# Side-chain swaps in a minibinder against a Nitrososphaera Roadblock/LAMTOR2 protein

A methionine set among charged side chains marks the binding site on the target, a Roadblock/LAMTOR2 domain-containing protein from Nitrososphaera. It lies at one end of a nonpolar helical patch that continues through a valine, a phenylalanine and a second methionine.

Target sequence: MDHASLCKAVAALHGNIQAAVVVSNGEMIARHVRQGVPIPPTTELEKLFMRAEVFVGMTKQSDHLFGRTGYVMTNHEMLDTFIFSIPDNSVLILPIVNPYNHDELLDKVGSLLGVKFGW

Starting minibinder, 73 residues: DDDDDDDEDDDESFFLAFIYLLDIFDELFEAKTKEEAEDALDDYRDEFGDLLKLNPDLRYFFQLAVRRAKKIR

The predicted pose of the binder on its target:
């Protein structure tokens, strides 16, 4: 599945998903943003994208202890952000607002990515 | 054989190097001049240059920072 199709498919998994973005080499290479979702200024987006890649890279430093890194999640007052590790040192960034079921979200995203999270 | 144990202390140092790399990216995205960007990169190399030699993932992200700095006029 190409990245543009992946972003659309992921965004369709739940109505509270605000966007799906693929970042590779510090650059957004695909996106799907739900209509009406406010977009931060470009400088803030660039910081968020680079942080997402670095968070996954940091977590992978422990892969020899715990196995392959699947995702990083950050919880904020206004939303949660899931950052999934995907091939070629890329990440899929998925901001989602509550309420949603965490296990259901992870199962559905895992099915699209061809991986299992959690078990 | 006796030298192999020295490499394990680097895991804590690599963690710190990744944390400080986040600060470097923040400085680069807010830098208004090449001098500001170059100063940030020089500070990082001074502190973490030896770790950059040892960790390919850290080098990868540092190279992304270098590429970002080159886009500043």
């Amino acid at each position: 599945m190409d990245h543009a199709s992946l972003c659309k498919a992921v965004a369709a998994l739940h109505g509270n998903i605000q966007a799906a973005v693929v970042v590779s080499n510090g650059e957004m290479i695909a996106r799907h943003v739900r209509q009406g979702v406010p977009i931060p200024p470009t400088t803030e987006l660039e910081k968020l994208f680079m942080r997402a890649e670095v968070f996954v890279g940091m977590t992978k430093q422990s892969d020899h202890l715990f196995g392959r890194t699947g995702y990083v999640m950050t919880n904020h007052e206004m939303l949660d952000t899931f950052i999934f590790s995907i091939p070629d040192n890329s990440v899929l960034i998925l901001p989602i607002v509550n309420p949603y079921n965490h296990d259901e979200l992870l199962d559905k995203v895992g099915s699209l990515l061809g991986v299992k999270f959690g078990w | 054989d006796d030298d192999d144990d020295d490499d394990e202390d680097d895991d804590e140092s690599f963690f710190l190097a990744f944390i400080y790399l986040l600060d470097i990216f923040d400085e680069l995205f807010e830098a208004k001049t090449k001098e500001e960007a170059e100063d940030a990169l020089d500070d990082y190399r001074d502190e973490f240059g030896d770790l950059l030699k040892l960790n390919p993932d850290l080098r990868y992200f540092f190279q992304l920072a270098v590429r970002r700095a080159k886009k500043i006029r």

All structures and effects on binding described here come from computation, not measurement.

The nonpolar patch comprises target M50, V54, F55 and M58. The starting binder covers it with F15, F18, L22, F25 and F29 from helix 1, and F61 and L64 from helix 3. Around it, binder D26, E30, R68 and K71 form salt bridges with target R51, K47, E46 and E27, respectively. Each candidate is built on the current lead, initially this design, and compared with it.

## F25I and Y60R

Together, F25I and Y60R are expected to enhance affinity greatly. In helix 1, the smaller I25 still rests on target M50. In helix 3, R60 keeps the tyrosine's hydrogen bond to target N25, adds a salt bridge with E53 and lies against N89. Elsewhere, binder D11 gains a hydrogen bond to target H64, while binder E30 and K71 lose their salt bridges and L64 leaves target M50. Neither swap can be credited alone, and both enter the current lead.

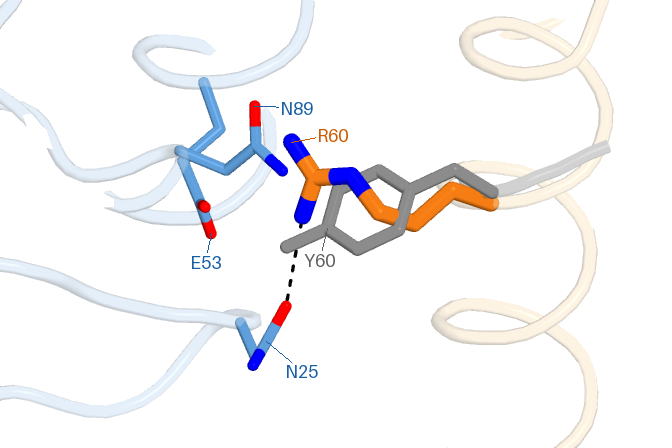
Y60R is shown with the old side chain in gray, the new one in orange, and target N25, E53 and N89 in blue. Only one of the repeated predictions is pictured each time, with dashes for its possible hydrogen bonds; a bond that most other predictions lack is treated as absent in the text.

## F61R and L64I

Predicted affinity is about unchanged by F61R and L64I, both in helix 3. R61 stays against target E53 and V54, loses G57 and forms a salt bridge with E53, while binder R60 gives up E53 and N89. I64 reaches target G26 and M50 as well as N25. Gains and losses may cancel, with one arginine simply displacing another, and neither swap is kept.

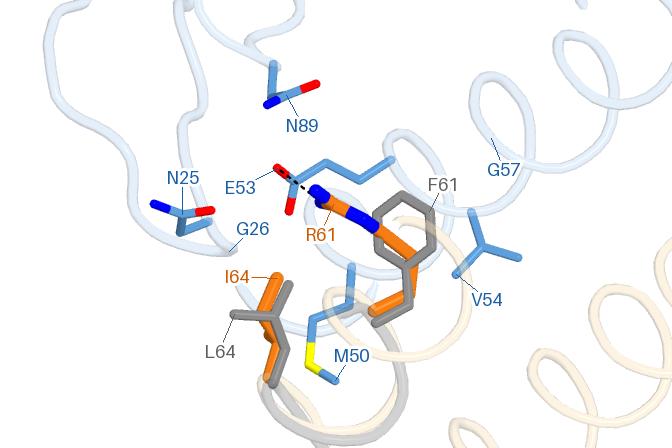
F61R and L64I appear with target N25, G26, M50, E53, V54, G57 and N89.

## L64N

The single swap L64N is expected to enhance affinity. Asparagine sits against target N25 as leucine does, and its small amide may better suit that polar loop residue. Binder R68 gains contact with target M50, while binder R60 loses its hydrogen bond to N25 and its salt bridge with E53, which suggests that those links are dispensable. This candidate becomes the current lead.

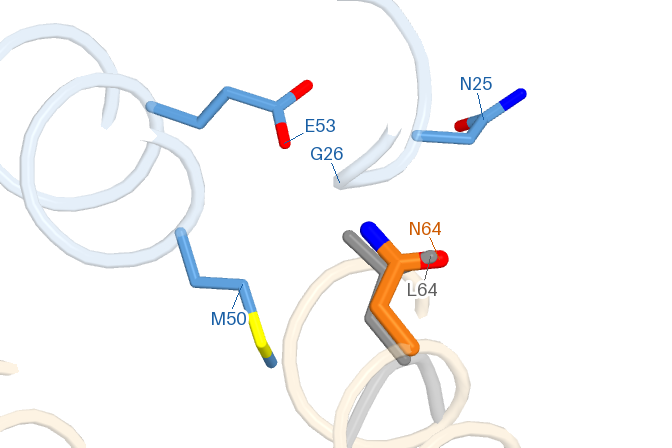
L64N is drawn with target N25, G26, M50 and E53.

## R59Q

R59Q makes no appreciable difference to modelled affinity. Neither arginine nor glutamine holds a lasting contact with the target from this helix 3 position, which probably explains the tolerance. The current lead retains R59.

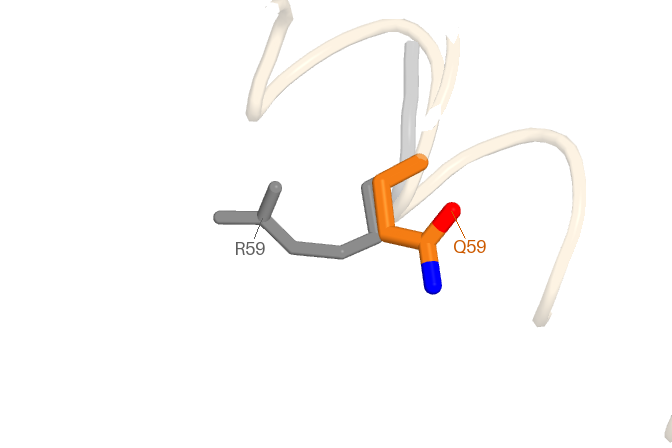
R59Q is shown with no target residue near enough to draw.

## F15I and F29L

A large reduction in affinity is expected from F15I with F29L. Both replace aromatic rings in helix 1 with smaller aliphatic groups. I15 only grazes target M58, on which F15 rests, and binder I19 loses M58 too. L29 keeps target E46 and K47 but no longer reaches M50. Poorer coverage of the two methionines is a plausible cause, despite a restored salt bridge between binder E30 and target K47. Both swaps are dropped.

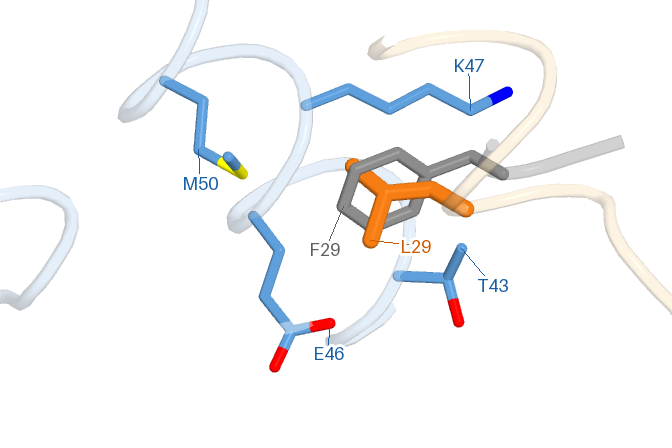
F29L appears beside target T43, E46, K47 and M50.

## L22G and F29Y

The candidate carrying L22G and F29Y has much lower predicted affinity. In helix 1, L22 nestles against target R51, V54 and F55, whereas glycine scarcely meets R51. Y29 keeps the ring's contacts with target E46, K47 and M50, also touches T43, and hydrogen-bonds to E46. The contacts point toward lost leucine packing, and glycine may also loosen the helix, but the pair does not separate the effects. The current lead stands.

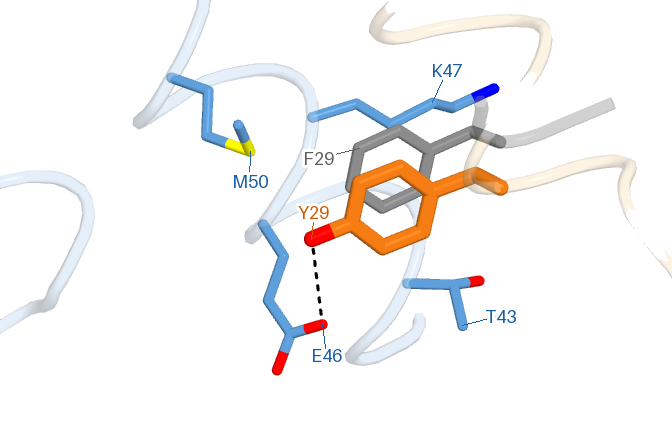
F29Y is shown with target T43, E46, K47 and M50.

## F14R and L21M

Combining F14R with L21M is expected to enhance affinity. Where F14 has no stable target contact, R14 lies along target Q61. M21 settles onto target V54, which leucine only brushes, and binder I25 gains contact with target R51. Long, flexible side chains appear to broaden the binding face of helix 1, although their separate shares are unknown. Both swaps join the current lead.

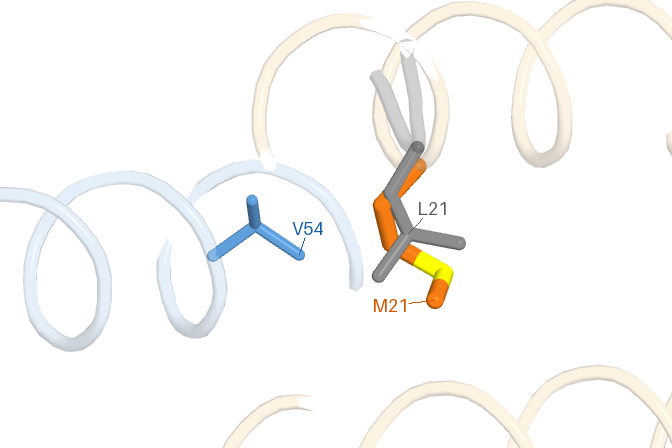
L21M is drawn next to target V54.

## L28A and D57E

L28A and D57E are expected to reduce affinity. Alanine removes a marginal contact between helix 1 and target M50. In helix 3, the longer E57 trades a hydrogen bond to target Q61 for a salt bridge with target K60. Binder E30 and R60 regain polar contacts, but binder M21, I25 and R68 lose their links to target V54, R51 and E46, respectively. The new charge pairs seem not to repay those losses, and the candidate is set aside.

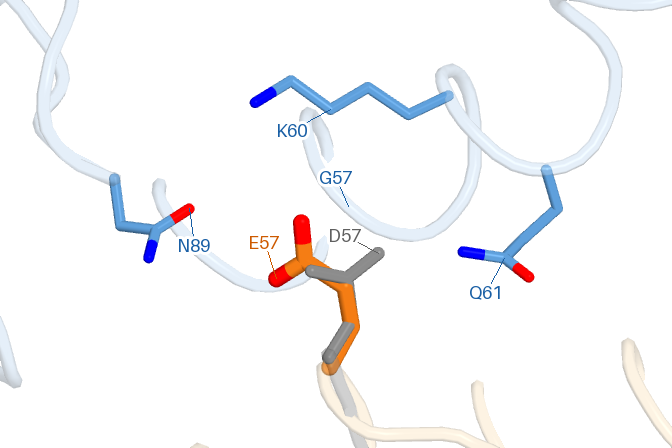
D57E appears with target G57, K60, Q61 and N89.

## R60K and R68Y

Predicted affinity falls sharply with R60K and R68Y in helix 3. In place of arginine's packing against target N89, K60 hydrogen-bonds to that residue's backbone and pairs with target E53. Y68 loses both the salt bridge with target E46 and the contact with M50, keeping only a glancing touch on E46. Position 68 is the likelier source of the loss, since tyrosine lacks the positive charge. Neither swap is retained.

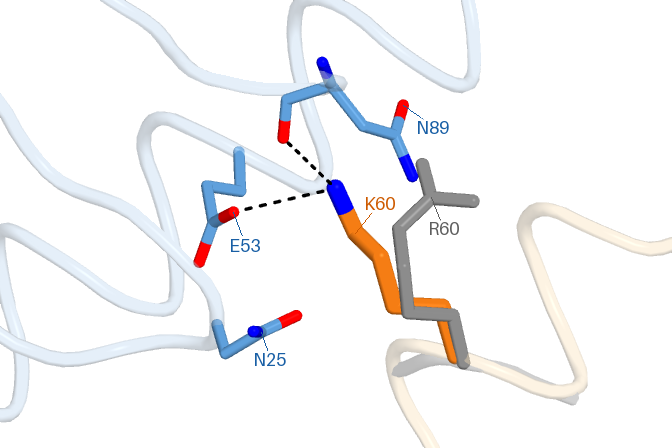
R60K is shown alongside target N25, E53 and N89.

## Q63R

Q63R is expected to leave affinity much as it is. This helix 3 position engages no target residue steadily before or after the swap, so the added charge apparently finds no partner. Q63 stays in the current lead.

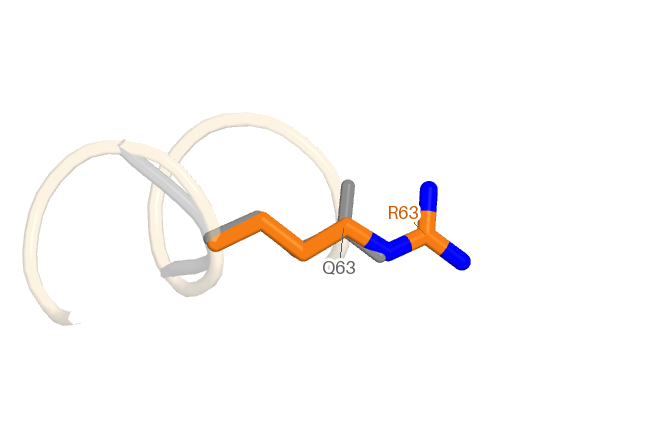
Q63R is drawn without target residues, as none lies close enough.

## F18G and D57E

Pairing F18G with D57E is expected to reduce affinity greatly. The F18 ring in helix 1 spans target G57, M58 and Q61, while glycine makes only faint contact with V54 and M58. E57 again turns from target Q61 to K60, and binder N55 also loses its hydrogen bond to Q61, although binder R60 regains target N25 and E53. The drop exceeds that of the earlier D57E candidate, suggesting that the ring matters. Both swaps are discarded.

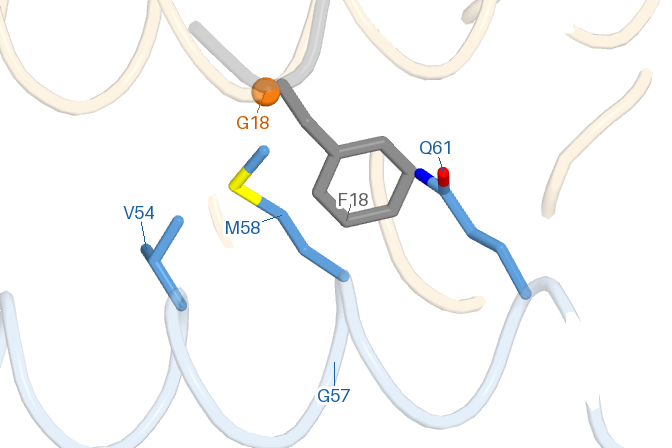
F18G appears with target V54, G57, M58 and Q61.

## D46K

Computed affinity holds about level with the charge reversal D46K. The position lies in helix 2, where neither side chain makes a persistent target contact. The swap is not carried forward.

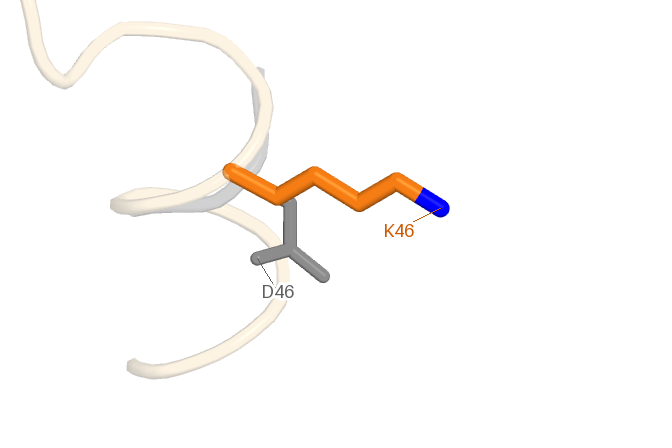
D46K is shown with no target residue within drawing range.

## I25L and R68Y

With I25L and R68Y, a steep reduction in affinity is expected. L25 in helix 1 keeps target M50 but loses R51. Y68 in helix 3 lies against target E46 and M50 without arginine's salt bridge, and binder K71 pairs with E46 instead. Binder F15 also loses target M58, while binder F29 shifts from target T43 and E46 toward R51. A second poor result with Y68 casts suspicion on that swap without isolating it. The current lead is unchanged.

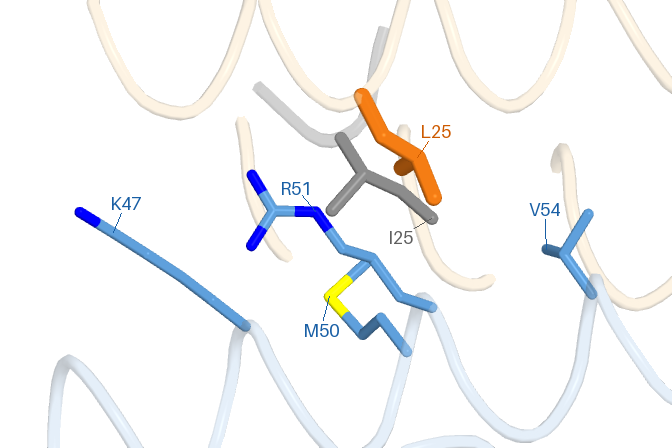
I25L is drawn with target K47, M50, R51 and V54.

## F29Y and R68L

F29Y and R68L together are expected to reduce affinity markedly. Y29 in helix 1 adds a hydrogen bond to target E46 but loses M50. L68 in helix 3 keeps M50 but cannot pair with E46, and binder M21 slips off target V54. A neutral hydroxyl may be a poor substitute for arginine beside this glutamate, though either swap could contribute. Neither is adopted.

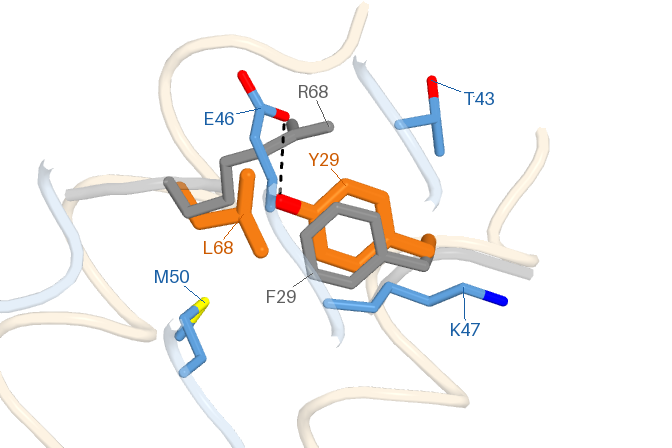
F29Y and R68L appear with target T43, E46, K47 and M50.

## L22K

On its own, L22K brings a large reduction in predicted affinity. Leucine fits closely against target R51, V54 and F55, whereas lysine only skims them. A positive charge is probably ill suited to a nonpolar patch beside an arginine. This candidate isolates the importance of the helix 1 position, and L22 remains.

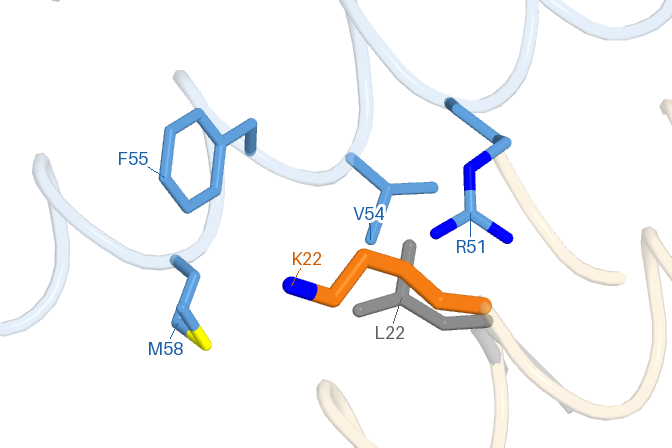
L22K is shown near target R51, V54, F55 and M58.

## R14Y and F18N

The helix 1 swaps R14Y and F18N are expected to reduce affinity substantially. Y14 hardly reaches target Q61, against which arginine rests, and N18 keeps target M58 but loses G57 and Q61. Binder N55 and D57 both lose their hydrogen bonds to Q61, and binder M21 leaves target V54. As with F18G, removing the ring may unsettle the contacts around Q61, although R14Y could share responsibility. The candidate is dropped.

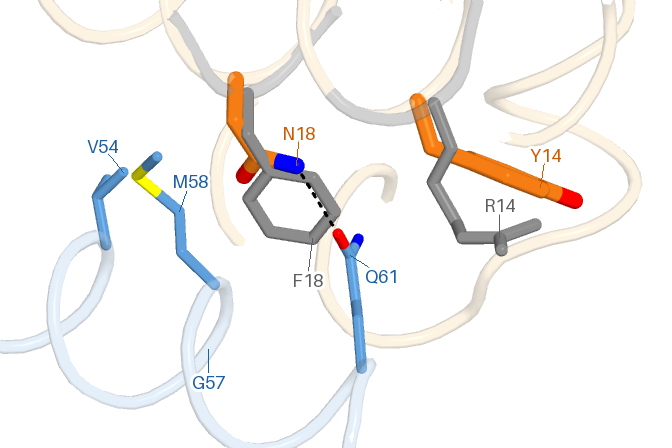
F18N and R14Y are drawn with target V54, G57, M58 and Q61.

## I25K and D57I

Far lower affinity is expected from I25K with D57I. In the current lead, I25 in helix 1 contacts target M50 and R51, and D57 in helix 3 hydrogen-bonds to target Q61. The candidate cannot be placed reliably on the target, so its contacts cannot explain the result. A positive charge near R51 and a lost hydrogen-bond acceptor are only possible causes. Neither swap is kept.

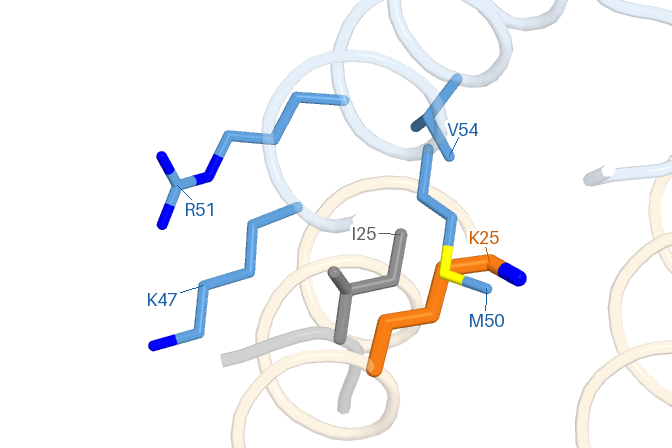
I25K appears with target K47, M50, R51 and V54.

## The design with F14R, L21M, F25I, Y60R and L64N

The best design overall carries these five swaps. Its interface is modelled with confidence, and its predicted affinity is far above that of the starting design.

Final sequence: DDDDDDDEDDDESRFLAFIYMLDIIDELFEAKTKEEAEDALDDYRDEFGDLLKLNPDLRRFFQNAVRRAKKIR

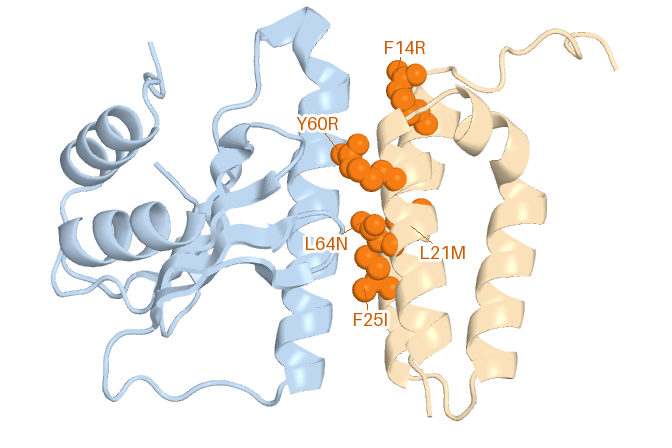
The whole final complex is shown with the target in pale blue, the binder in pale orange and the side chains that differ from the start as orange spheres.

## What the target wants from a binder

The predictions favor a continuous nonpolar face on binder helix 1 over target M50, V54, F55 and M58. Leucine at binder position 22 has the most direct support. Paired swaps suggest phenylalanines at 15, 18 and 29, methionine at 21 and isoleucine at 25.

Around that face, the predictions favor polar side chains. Binder R68 pairs with target E46 while covering M50, and binder R14, N55 and D57 surround target Q61. Binder N64 is preferred to leucine beside target N25, and binder R60 rests on target N89. Binder D26 bridges target K47 and R51, though no swap tests it.

Changes to avoid are those that shrink the rings at binder positions 15, 18 and 29, put glycine or lysine into the nonpolar face, or replace R68 or D57, bearing in mind that most were tested in pairs. Extra salt bridges do not appear to make up for lost packing, and the swaps at binder positions 46, 59 and 63, which lack lasting target contacts, leave predicted affinity about the same.